# Nanobody variants against UPF0367 protein SynRCC307_0258

The target is UPF0367 protein SynRCC307_0258 from Synechococcales.

Target sequence: MFVVELSLKLSPMPISVQRKSLEAAQGLYGEIRQAMESGHPQLMDLRCEKSEEKQICLRSSEIVSVQLYEKSAMGAGSKRPGFSTGG

Starting nanobody, numbered sequentially along its chain: QVQLVETGGGLVQPGGSLRLSCAASGFLFEYASMGWARQVPGKGLEWVSRINSDGKTFYQDSVKGRFTISRDNAKSTVYLQMNSLKPEDTAVYYCAKKSYALGSTYDLWGQGTQVTVSS

All structures and binding outcomes here are computed predictions, not laboratory measurements.

## 1. S33T/S99T

Is predicted binding preserved, improved, or reduced following S33T/S99T?

Improved. In the binder's CDR1 loop, T33 keeps serine's hydrogen bond to target E23 but no longer rests against that residue. In CDR3, T99 gives up a hydrogen bond to target E31. Binder L28 gains contact with target G30 and loses a backbone hydrogen bond to target Q34. These changes do not readily explain the gain, and neither edit can be credited alone. Both carry forward as the best design so far.

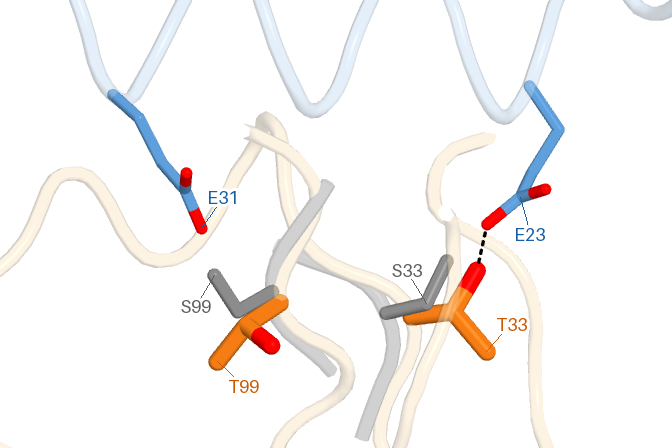
S33T/S99T beside target E23 and E31, with old side chains in gray, new ones in orange and target residues in blue. Only one of the repeated predictions is pictured each time, with dashes for its possible hydrogen bonds; only those that persist from model to model count as bonds in the text.

## 2. Y31D

Is Y31D expected to damage the interface?

Yes, predicted binding suffers greatly. Binder Y31, in CDR1, lies against Q26, Y29 and G30 of the target helix and hydrogen-bonds to target R33. With aspartate, the binder cannot be placed reliably. Although its charge might suit the arginine, so short a side chain probably cannot replace the ring's broad surface. Y31 stays.

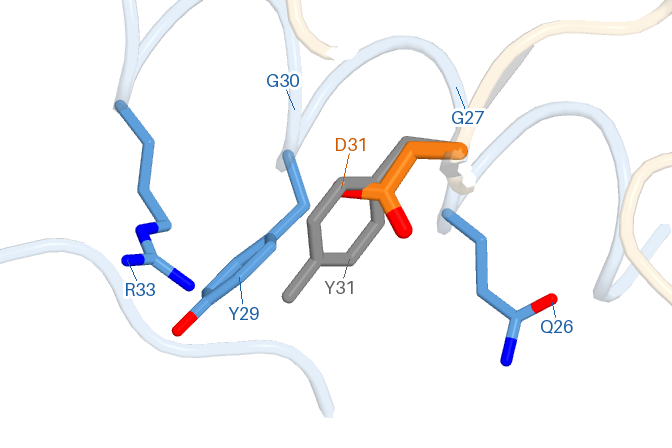
Y31D laid onto the earlier design's pose, near target Q26, Y29, G30 and R33.

## 3. G26R/Y100N

Would G26R/Y100N be a gain or a loss for modelled binding?

A large loss. Binder G26, in CDR1, only grazes target Q34. Binder Y100, in CDR3, covers target A24, G27, L28 and E31, hydrogen-bonds to target E23, and bonds through its backbone to target R19 and E31. The variant finds no dependable binding position. Losing the ring is a plausible cause, but the bulky new arginine could also contribute. Neither edit is kept.

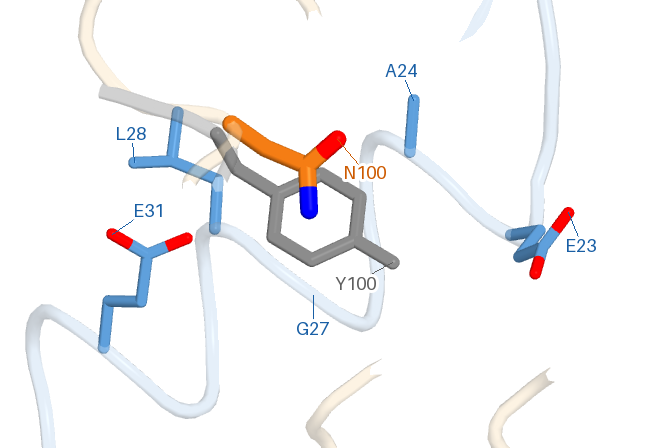
Y100N with target E23, A24, G27, L28 and E31.

## 4. L28T/Y100T

Does L28T/Y100T improve or worsen predicted binding?

It worsens it sharply. Binder L28, in CDR1, rests on target G30, R33 and Q34, while binder Y100 covers an adjoining stretch of the helix. With threonine at both positions, the binder's placement becomes uncertain. Two small, polar side chains probably offer too little packing surface, though their effects cannot be separated. Both edits are dropped.

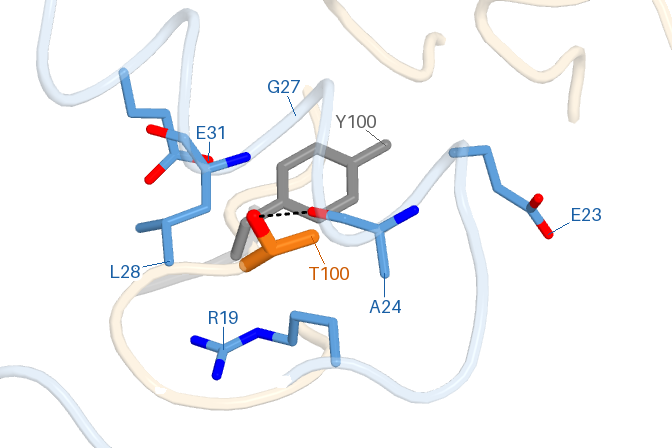
Y100T with target R19, E23, A24, G27, L28 and E31.

## 5. S53N

Is S53N predicted to weaken or strengthen the binder's grip?

The modelled grip strengthens. Binder S53, in CDR2, merely brushes target Q26. Asparagine instead settles against target E23 and hydrogen-bonds to its backbone. The longer amide side chain seems to reach a partner that serine's hydroxyl misses. S53N joins the best design so far.

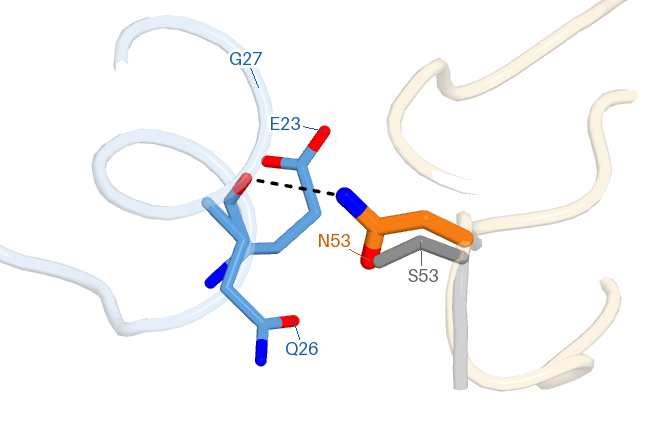
S53N beside target E23, Q26 and G27.

## 6. N52Y/A101S

Following N52Y/A101S, is computed binding preserved, improved, or reduced?

Greatly reduced. In CDR2, Y52 leans on target E23, as asparagine does. In CDR3, the backbone of A101 hydrogen-bonds to target R19, E31 and R47, but S101 retains only the bond to E31. The added hydroxyl may disturb a close fit, or the larger tyrosine may nudge the binder out of alignment. Neither edit carries forward.

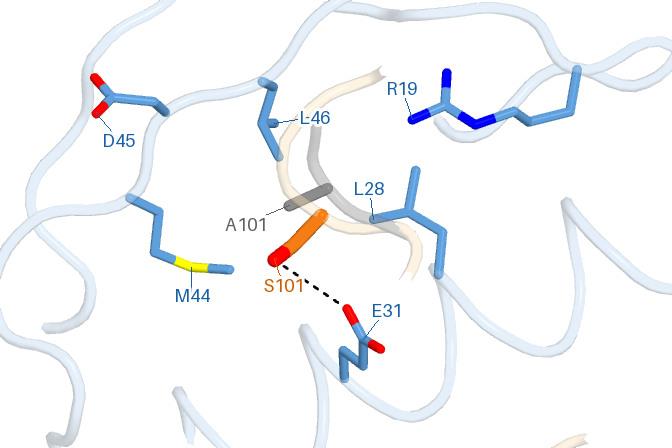
A101S among target R19, L28, E31, M44, D45 and L46.

## 7. N53Y

Does N53Y damage the modelled interface?

Yes, binding is expected to suffer badly. Binder N53's packing and hydrogen bond with target E23 disappear, and tyrosine finds no lasting partner. The binder shifts: its R50 gains a salt bridge to target E23, among other new contacts, but its L28 leaves target G30 and R33, and its Y31 leaves target Y29. The ring appears too bulky for this spot, and N53 stays.

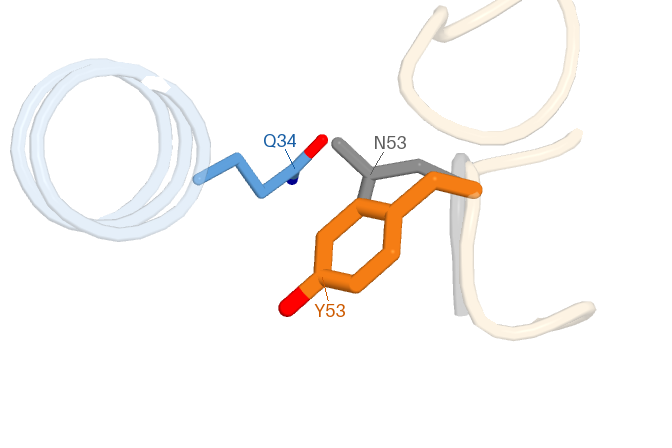
N53Y with the old binder laid onto the new pose, showing target Q34.

## 8. F27Y

Would F27Y be a predicted gain or loss for binding?

A gain. This CDR1 edit keeps the aromatic ring and adds a hydroxyl. Both side chains only skim target Q34, so the contacts do not explain the result. An effect on the loop's shape is possible but unproven. F27Y becomes part of the best design so far.

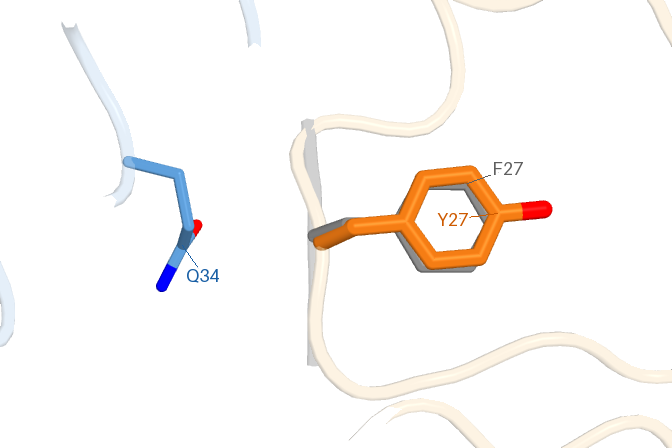
F27Y near target Q34.

## 9. Y100W

Does Y100W improve or worsen computed binding?

It makes it far worse. Tryptophan retains the backbone bonds to target R19 and E31 and most of the helix packing, but loses tyrosine's hydrogen bond to target E23 and its packing against E31. Binder N53 and K98 also stop resting on target E23, although binder T33 and R50 gain contacts there. The larger ring, lacking a hydroxyl, probably upsets the arrangement around this glutamate. Y100 stays.

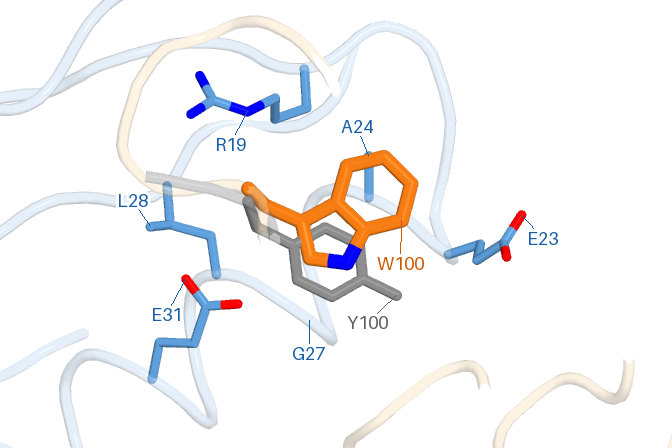
Y100W with target R19, E23, A24, G27, L28 and E31.

## 10. K97Y

Does K97Y weaken or strengthen the predicted grip on the target?

It weakens it severely. Binder K97, in CDR3, forms a salt bridge with target E31. With tyrosine there, no trustworthy arrangement of the complex emerges. A neutral, rigid ring cannot supply lysine's positive charge and may also crowd the site. K97 is retained.

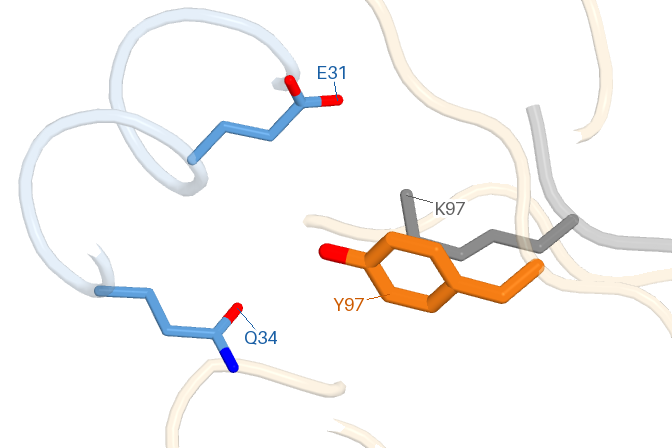
K97Y beside target E31 and Q34.

## 11. Y100N

Is predicted binding preserved, improved, or reduced by Y100N alone?

Reduced, though less drastically than with tryptophan. Binder N100 keeps the backbone bonds to target R19 and E31 and still touches target A24, G27 and L28. It loses contact with target E23 and trades packing against E31 for a side-chain hydrogen bond. That bond may partly compensate, but both single substitutions suggest that tyrosine's reach to E23 matters. The edit is dropped.

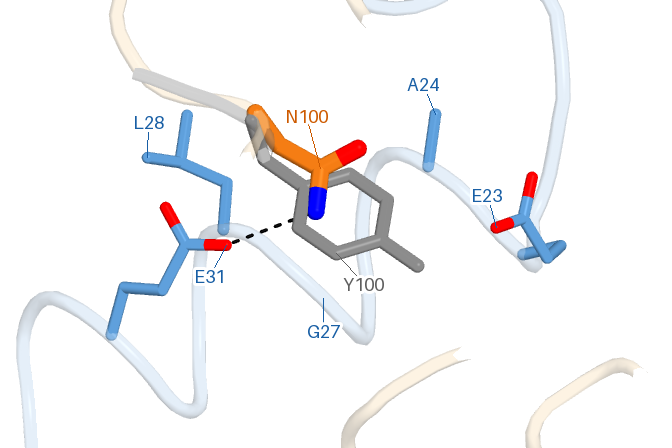
Y100N beside target E23, A24, G27, L28 and E31.

## 12. T33S/K98H

Is T33S/K98H expected to harm the interface?

Yes, predicted binding falls steeply. Binder S33 keeps threonine's hydrogen bond to target E23. In CDR3, K98 lies against that glutamate and forms a salt bridge with it, whereas the shorter, mostly neutral histidine only grazes target E31. Binder R50 picks up a salt bridge to E23, but binder A101 loses its backbone bonds to target R19 and R47. The contacts cast suspicion on K98H without isolating it. The pair is not kept.

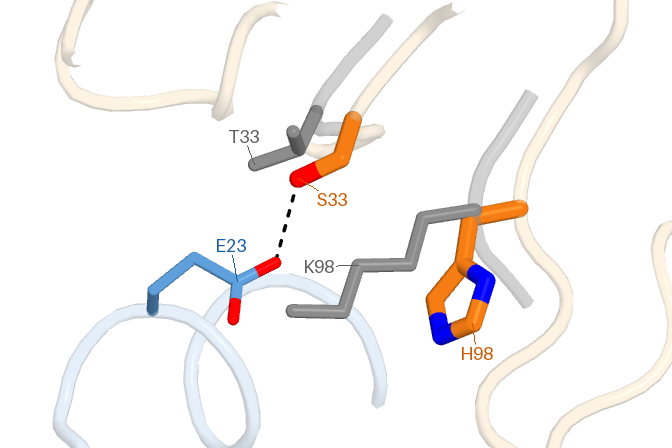
T33S/K98H around target E23.

## 13. Y31R/L102H

Would Y31R/L102H be a gain or a loss for computed binding?

A heavy loss. Binder Y31 sits against target Y29 and G30 and hydrogen-bonds to target R33, while binder L102, in CDR3, lies along target D45 and R47. With both replaced by more polar side chains, the binder has no reliable placement. Lost packing at either site could be responsible, and both edits are discarded.

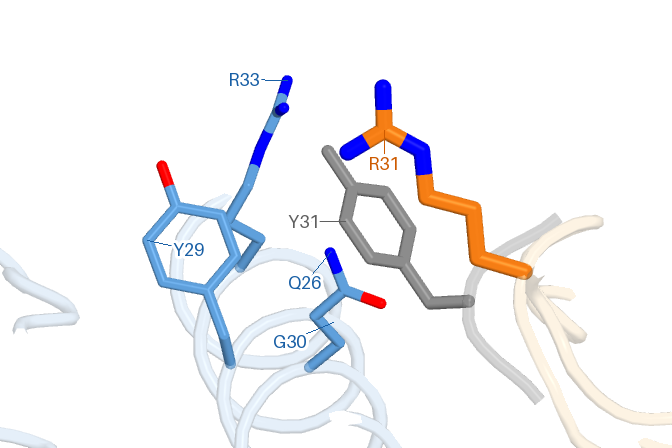
Y31R laid onto the earlier design's pose, near target Q26, Y29, G30 and R33.

## 14. Y31R

Does Y31R on its own improve or worsen modelled binding?

It worsens it greatly. Arginine abandons tyrosine's contacts with target Y29, G30 and R33, instead touching target Q34 and forming a salt bridge with target E37. Binder R50 and T99 gain polar contacts, but binder L28 loses target R33, and binder T33 and N52 lose target E23. New charge pairs apparently cannot make up for the ring's fit on the helix. Y31 stays.

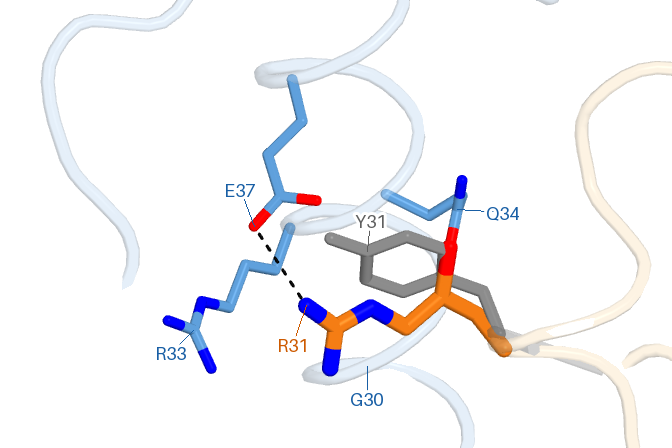
Y31R with the old binder laid onto the new pose, showing target G30, R33, Q34 and E37.

## 15. T33S

Does T33S alone weaken or strengthen the predicted grip?

It strengthens it. Both side chains hydrogen-bond to target E23, so the contacts offer no explanation, though serine may fit more easily without threonine's methyl group. The result points to K98H as the harmful edit in variant 12. It also hints that S99T drives the gain in variant 1, although the surrounding sequence differs. S33 returns to the best design so far.

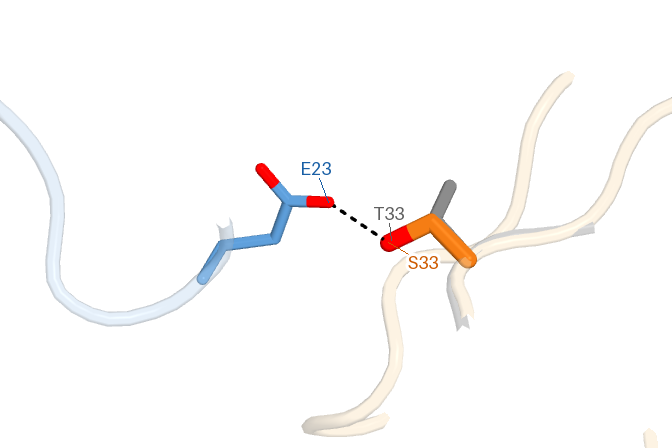
T33S beside target E23.

## 16. Y31H

Is computed binding preserved, improved, or reduced following Y31H?

Reduced. Histidine keeps contact with target G30 but loses tyrosine's packing against target Y29 and its hydrogen bond to target R33. The loss is milder than with aspartate or arginine, suggesting that a smaller ring does part of tyrosine's job. Y31 is retained.

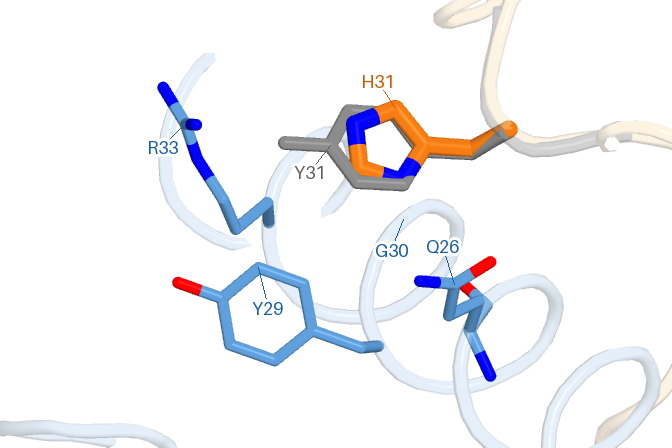
Y31H near target Q26, Y29, G30 and R33.

## What this target wants from a binder

The best design overall is variant 15, which carries F27Y/S53N/S99T relative to the start. Its predicted binding is far better than the starting design's, and its interface is modelled with moderate confidence.

Final sequence: QVQLVETGGGLVQPGGSLRLSCAASGYLFEYASMGWARQVPGKGLEWVSRINNDGKTFYQDSVKGRFTISRDNAKSTVYLQMNSLKPEDTAVYYCAKKTYALGSTYDLWGQGTQVTVSS

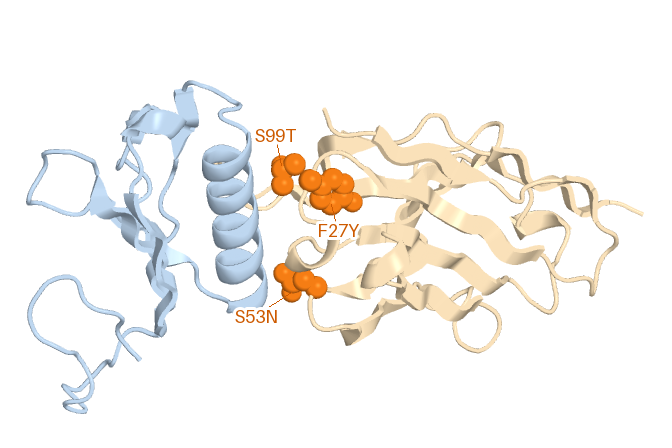
The final complex, with the target in pale blue, the binder in pale orange and side chains that differ from the start as orange spheres.

The predictions favor a binder that covers the target helix from E23 to Q34. Tyrosine is preferred at binder positions 31 and 100, probably because each ring lies over a target glycine, G30 and G27 respectively, while the residue also makes a hydrogen bond. Binder L28 and L102 add nonpolar packing, although neither is tested alone.

The target's glutamates appear to want positive partners: binder K97 for E31 and binder K98 for E23. Compact polar side chains are also favored around target E23, with serine at binder position 33 and asparagine at 53, alongside N52. The backbones of binder Y100 and A101 fasten CDR3 to target R19 and E31, and A101 also bonds to target R47. Tyrosine at binder position 27, and possibly threonine at 99, help for reasons the contacts leave open.

The predictions argue against replacing binder Y31 or Y100, removing the charge of K97 or K98, placing a bulky ring at position 53, or disturbing the backbone bonds of A101. They favor preserving this fit over gaining a new salt bridge at its expense.